Scientist: An arginine on one of the target's helices sits between the antibody's heavy and light chains. The target is a GNAT family N-acetyltransferase from Enterobacterales, and the binder is an Fv.

Target sequence: MKLLSTERTDICLLAPDHARHLQDYLLENRSHLAPFEPLRNDDYFTLDTIAQRISSARREYDEKRSLMLVFTLKNEPQIIGSINFTNFVFGVFQACYLGFSLDRACQGKGLMREALGKVRISGEILLG

Starting design: VH: QVQLQQPGAELVKPGASVKLSCKASGYTSDRYTMHWVKQRPGHGLEWIGEIYVDYGLTNYNEKIQKKATLTADKSSSTAFMQLSSLTSEDSAVYYCARLSWKRFKIVWGAGTTVTVSS VL: DILLTQSPAILSVSPGERVSFSCRASQSVYKELHWYQQRTNGSPRLLIKYATTLESGIPSRFSGSGSGTDFTLSINSVESEDIANYYCQQLLSSPVTFGSGTKLEIK

What holds that arginine?

Colleague: That is target R20, which forms a salt bridge with heavy E50, lies against heavy W101 and hydrogen-bonds to the light L91 backbone. Numbering runs sequentially along each chain. All structures and binding effects here are computed, not measured in a laboratory.

Scientist: Light E32, in CDR-L1, hydrogen-bonds to target H21. What does E32S do?

Colleague: It ties with the start in silico and is not kept. Serine makes no lasting contact, while heavy Y52 shifts its hydrogen bond from target Q23 to D24. The bond to H21 seems dispensable, or its loss is offset.

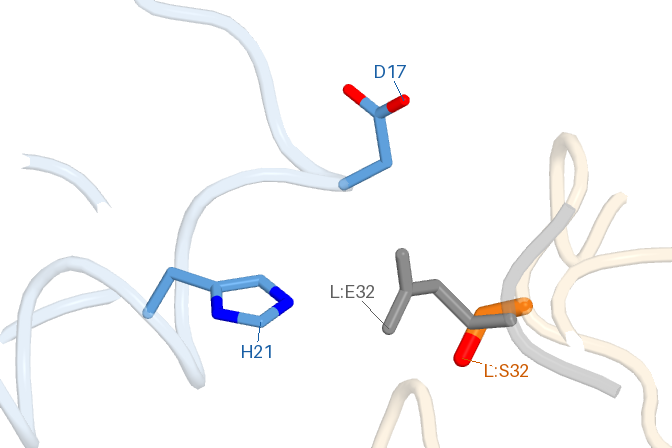
Light E32S near target D17 and H21, with the old side chain gray, the new one orange and target residues blue. Each close-up shows one of several predicted models, with close polar atoms joined by dashes; the text goes by what most predictions agree on, which may be fewer bonds.

Scientist: Light L92, in CDR-L3, rests against target D17. How does L92G fare?

Colleague: It is a poorer predicted binder. Glycine only grazes target A19 and R20. Removing the side chain probably uncovers the surface at D17 and may loosen the loop.

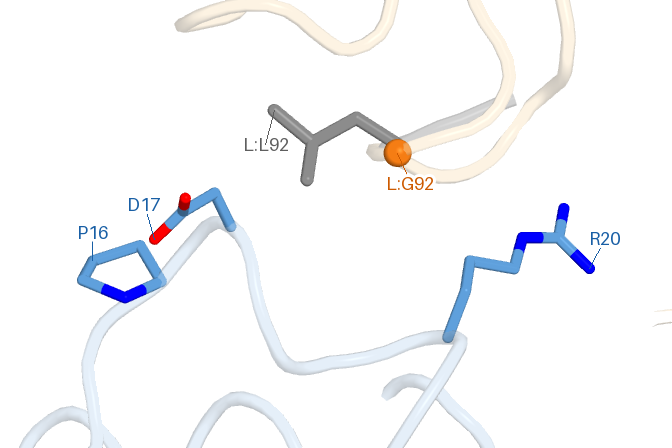
Light L92G with target P16, D17 and R20.

Scientist: Heavy Y52, in CDR-H2, hydrogen-bonds to target Q23 and lies against both Q23 and L27. What about Y52L?

Colleague: That variant underperforms in silico. Leucine keeps the L27 contact but loses Q23. Tyrosine likely suits this spot because it offers a ring to the nonpolar neighbor and a hydroxyl to the polar one.

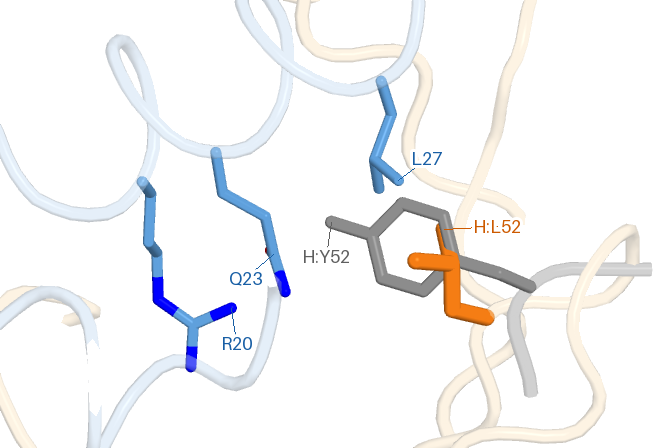
Heavy Y52L with target R20, Q23 and L27.

Scientist: Light S94, in CDR-L3, just brushes target L47. And with S94Q?

Colleague: The result is a poorer predicted binder, although glutamine sits more fully against L47. The contacts don't explain this; perhaps a longer polar side chain is awkward beside that leucine.

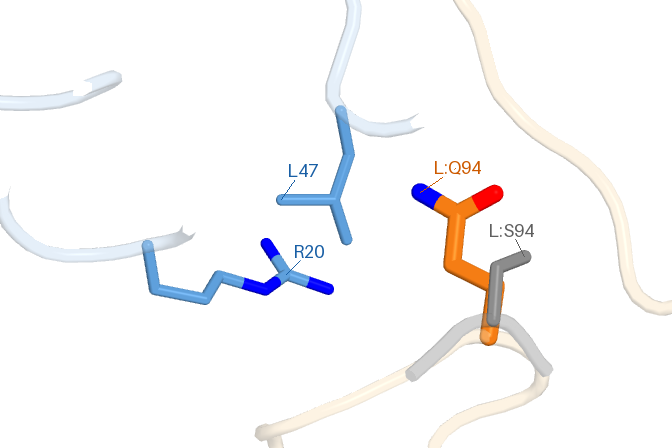
Light S94Q with target R20 and L47.

Scientist: Consider heavy Y55Q, heavy W101Y and light V96Y together. Y55 hydrogen-bonds to the target L27 backbone and touches L27 and R30. W101 lies against target R20 and D24, and V96 skims R20.

Colleague: Predicted binding is about level, so the start remains the working design. Heavy Q55 keeps its hold on L27 and hydrogen-bonds to R30. Both new tyrosines hydrogen-bond to R20, and light Y96 also reaches target L47, but the light L91 backbone lets go of R20. Gains and losses may cancel.

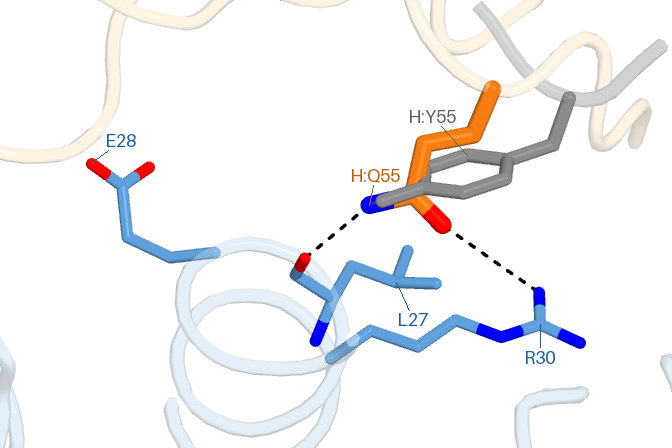
Heavy Y55Q with target L27, E28 and R30.

Scientist: Heavy K102, in CDR-H3, leans on target Q78. What comes of K102R?

Colleague: It performs much the same in silico and is set aside. Arginine keeps Q78 and adds a salt bridge to target D103. Such a pair may earn little if water competes for both charges.

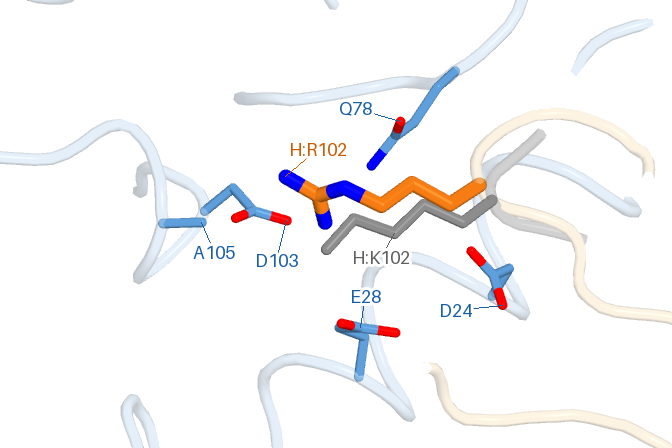
Heavy K102R with target D24, E28, Q78, D103 and A105.

Scientist: Back to light S94 and its faint contact with target L47. How about S94F?

Colleague: It is a far poorer predicted binder, and the complex cannot be placed reliably. Taken with glutamine, this suggests little room for a larger side chain, polar or not.

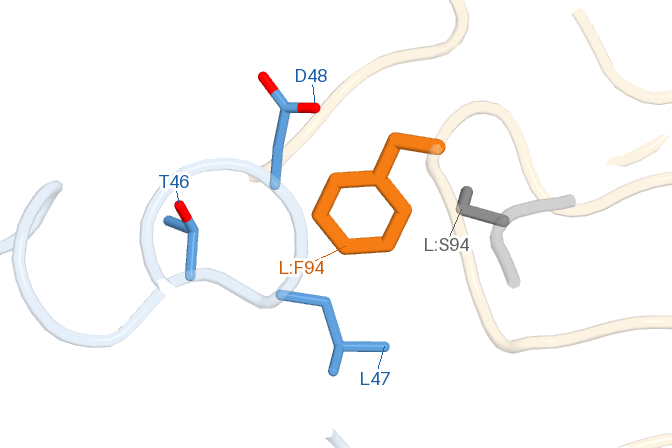
Light S94F with target T46, L47 and D48.

Scientist: Another variant combines heavy T33V, light L92F and light P95T. Of the old residues, only L92 has a steady contact, with target D17.

Colleague: This one outperforms the start in silico and becomes the working design, with all three replacements. Light F92 covers target P16 as well as D17, while heavy V33 and light T95 stay clear of the target. Heavy L57 now meets target L27 and F45, heavy W101 reaches H21, and heavy Y55 leaves R30. An aromatic ring against proline is plausibly favorable, but no single replacement can take the credit.

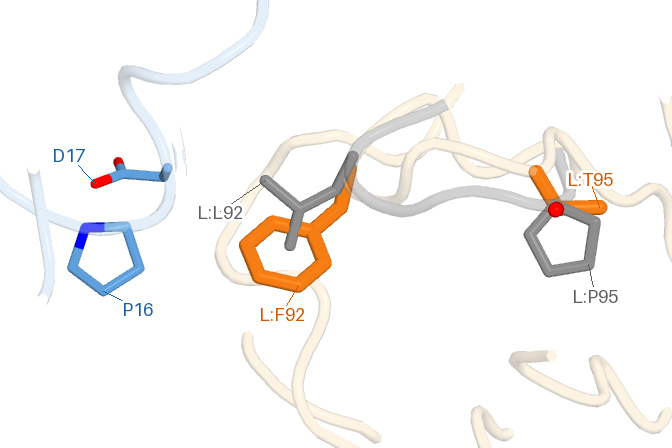
Light L92F and P95T with target P16 and D17.

Scientist: Heavy R31, in CDR-H1, lies against target E28 and forms a salt bridge with it. What happens with R31G?

Colleague: It gives a better predicted binder and is carried forward. The glycine backbone hydrogen-bonds to E28, and a like-charge encounter between light E32 and target D17 disappears. Losing the long, flexible side chain may let the loop settle more comfortably, outweighing the salt bridge.

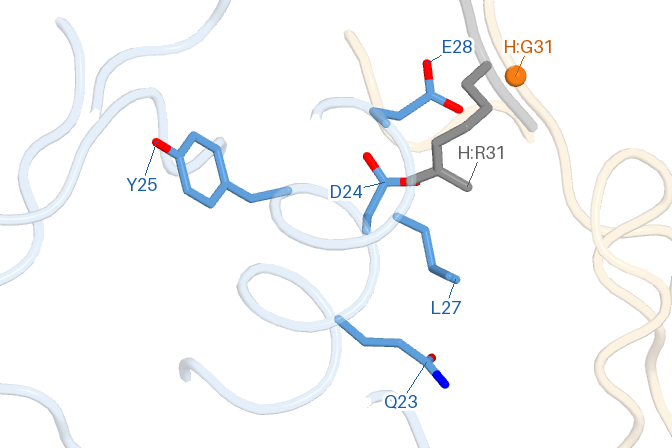
Heavy R31G with target Q23, D24, Y25, L27 and E28.

Scientist: Heavy D54, in CDR-H2, has no lasting contact with the target. What does D54K do?

Colleague: It underperforms the working design by a wide margin in silico. Lysine makes no steady contact either, though heavy Y52 switches its hydrogen bond from target D24 to Q23. That hardly explains so large a drop. Reversing the charge might disturb the loop or repel nearby target R30.

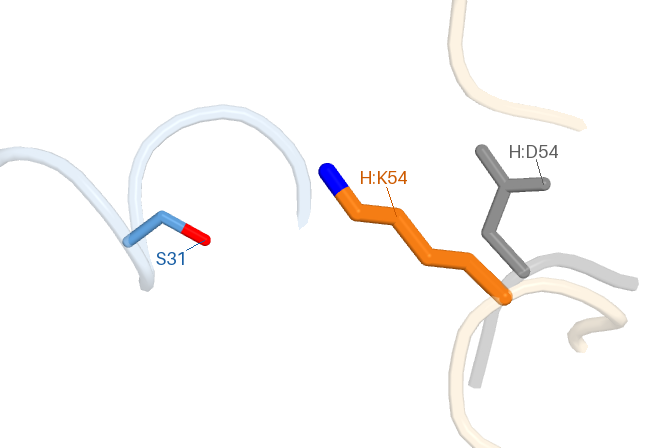
Heavy D54K with target S31.

Scientist: Light Y50, in CDR-L2, sits against target H21 and P77. And Y50N?

Colleague: Asparagine makes a poorer predicted binder. It holds neither residue, and the hydrogen bonds from heavy Y52 to target D24 and from the light S94 backbone to R20 also go, though S94 gains one to D48. A broad ring is probably what spans the histidine and proline.

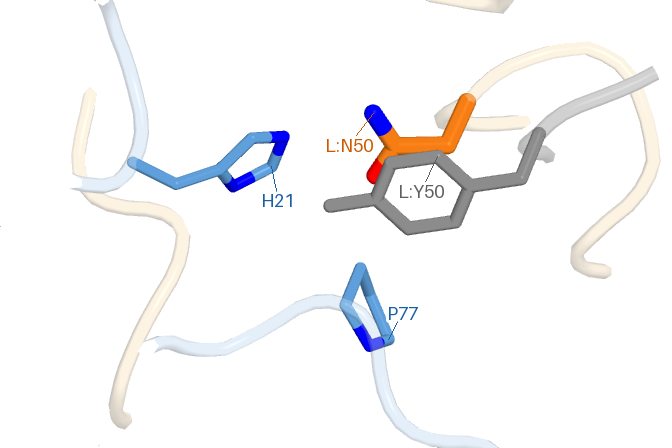
Light Y50N with target H21 and P77.

Scientist: Take light E32R, L91V and S93P together. E32 touches and hydrogen-bonds to target H21, while the L91 and S93 backbones hydrogen-bond to R20.

Colleague: The variant underperforms badly in silico, with no trustworthy binding arrangement. Proline could distort the backbone that cradles R20, and arginine adds bulk and positive charge nearby, but the blame cannot be apportioned.

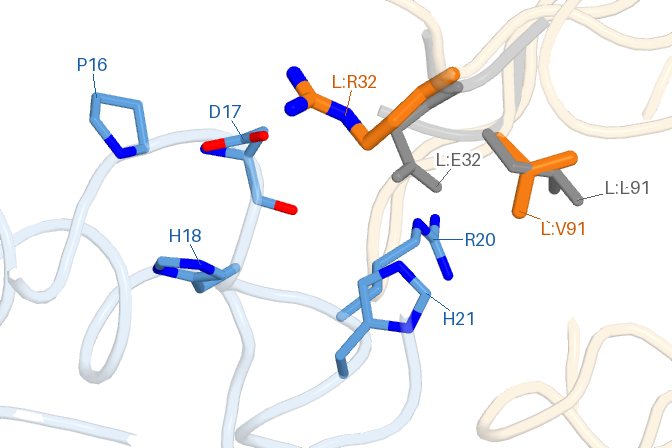
Light E32R and L91V, laid onto the earlier design's pose, with target P16, D17, H18, R20 and H21.

Scientist: Heavy Y32, in CDR-H1, makes no steady target contact. What about Y32F?

Colleague: It is an equally good predicted binder, near enough, and the working design stays. Phenylalanine only skims target E28, so the hydroxyl appears to matter little.

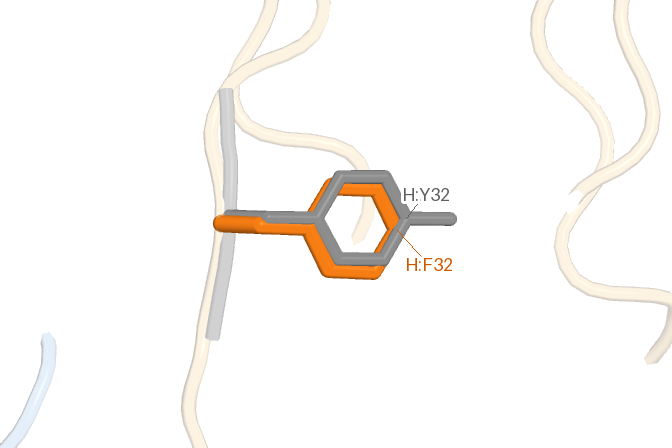
Heavy Y32F, with no target residue close enough to be drawn.

Scientist: Now light Y50W, F92Q and S94Y. Y50 contacts target H21 and P77, F92 covers P16 and D17, and S94 touches L47 while its backbone hydrogen-bonds to R20.

Colleague: Together they make a far poorer predicted binder, whose position on the target is uncertain. Tyrosine at light 94 fits the earlier trouble with larger residues there, though either other replacement could contribute.

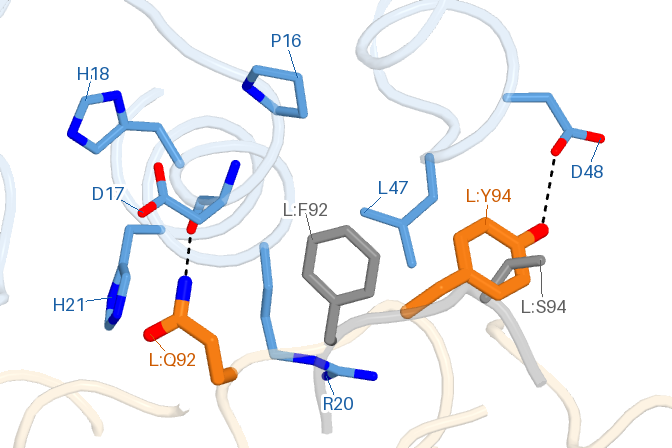
Light S94Y and F92Q with target P16, D17, H18, R20, H21, L47 and D48.

Scientist: Which design comes out best overall?

Colleague: The one carrying heavy R31G and T33V with light L92F and P95T. It far outperforms the start in silico, although its modelled interface is only moderately certain.

Final design: VH: QVQLQQPGAELVKPGASVKLSCKASGYTSDGYVMHWVKQRPGHGLEWIGEIYVDYGLTNYNEKIQKKATLTADKSSSTAFMQLSSLTSEDSAVYYCARLSWKRFKIVWGAGTTVTVSS VL: DILLTQSPAILSVSPGERVSFSCRASQSVYKELHWYQQRTNGSPRLLIKYATTLESGIPSRFSGSGSGTDFTLSINSVESEDIANYYCQQLFSSTVTFGSGTKLEIK

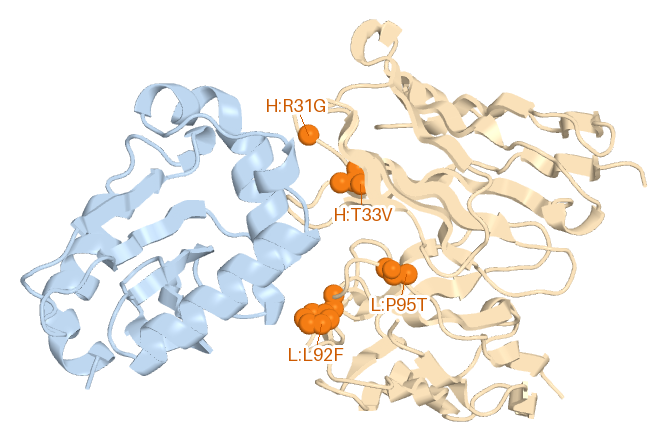
The whole final complex, with the target pale blue, the binder pale orange and side chains that differ from the start as orange spheres.

Scientist: So what does this target want from a binder?

Colleague: The predictions favor surrounding target R20 with an acid at heavy 50, an aromatic ring at heavy 101 and the backbone of light 91, 93 and 94. They favor tyrosine at heavy 52, by target Q23, D24 and L27, and at light 50, across H21 and P77. Heavy Y55 and L57 also cover L27. Light 92 seems to need a sizeable nonpolar side chain, which joins light Y30 over target P16 and D17.

Small residues are favored at light 94 and heavy 31, where glycine's backbone serves target E28. Extra salt bridges or side-chain hydrogen bonds bring no assured predicted gain. The things to avoid are bulk at light 94, lysine at heavy 54, glycine at light 92, and trading the rings at heavy 52 and light 50 for smaller side chains.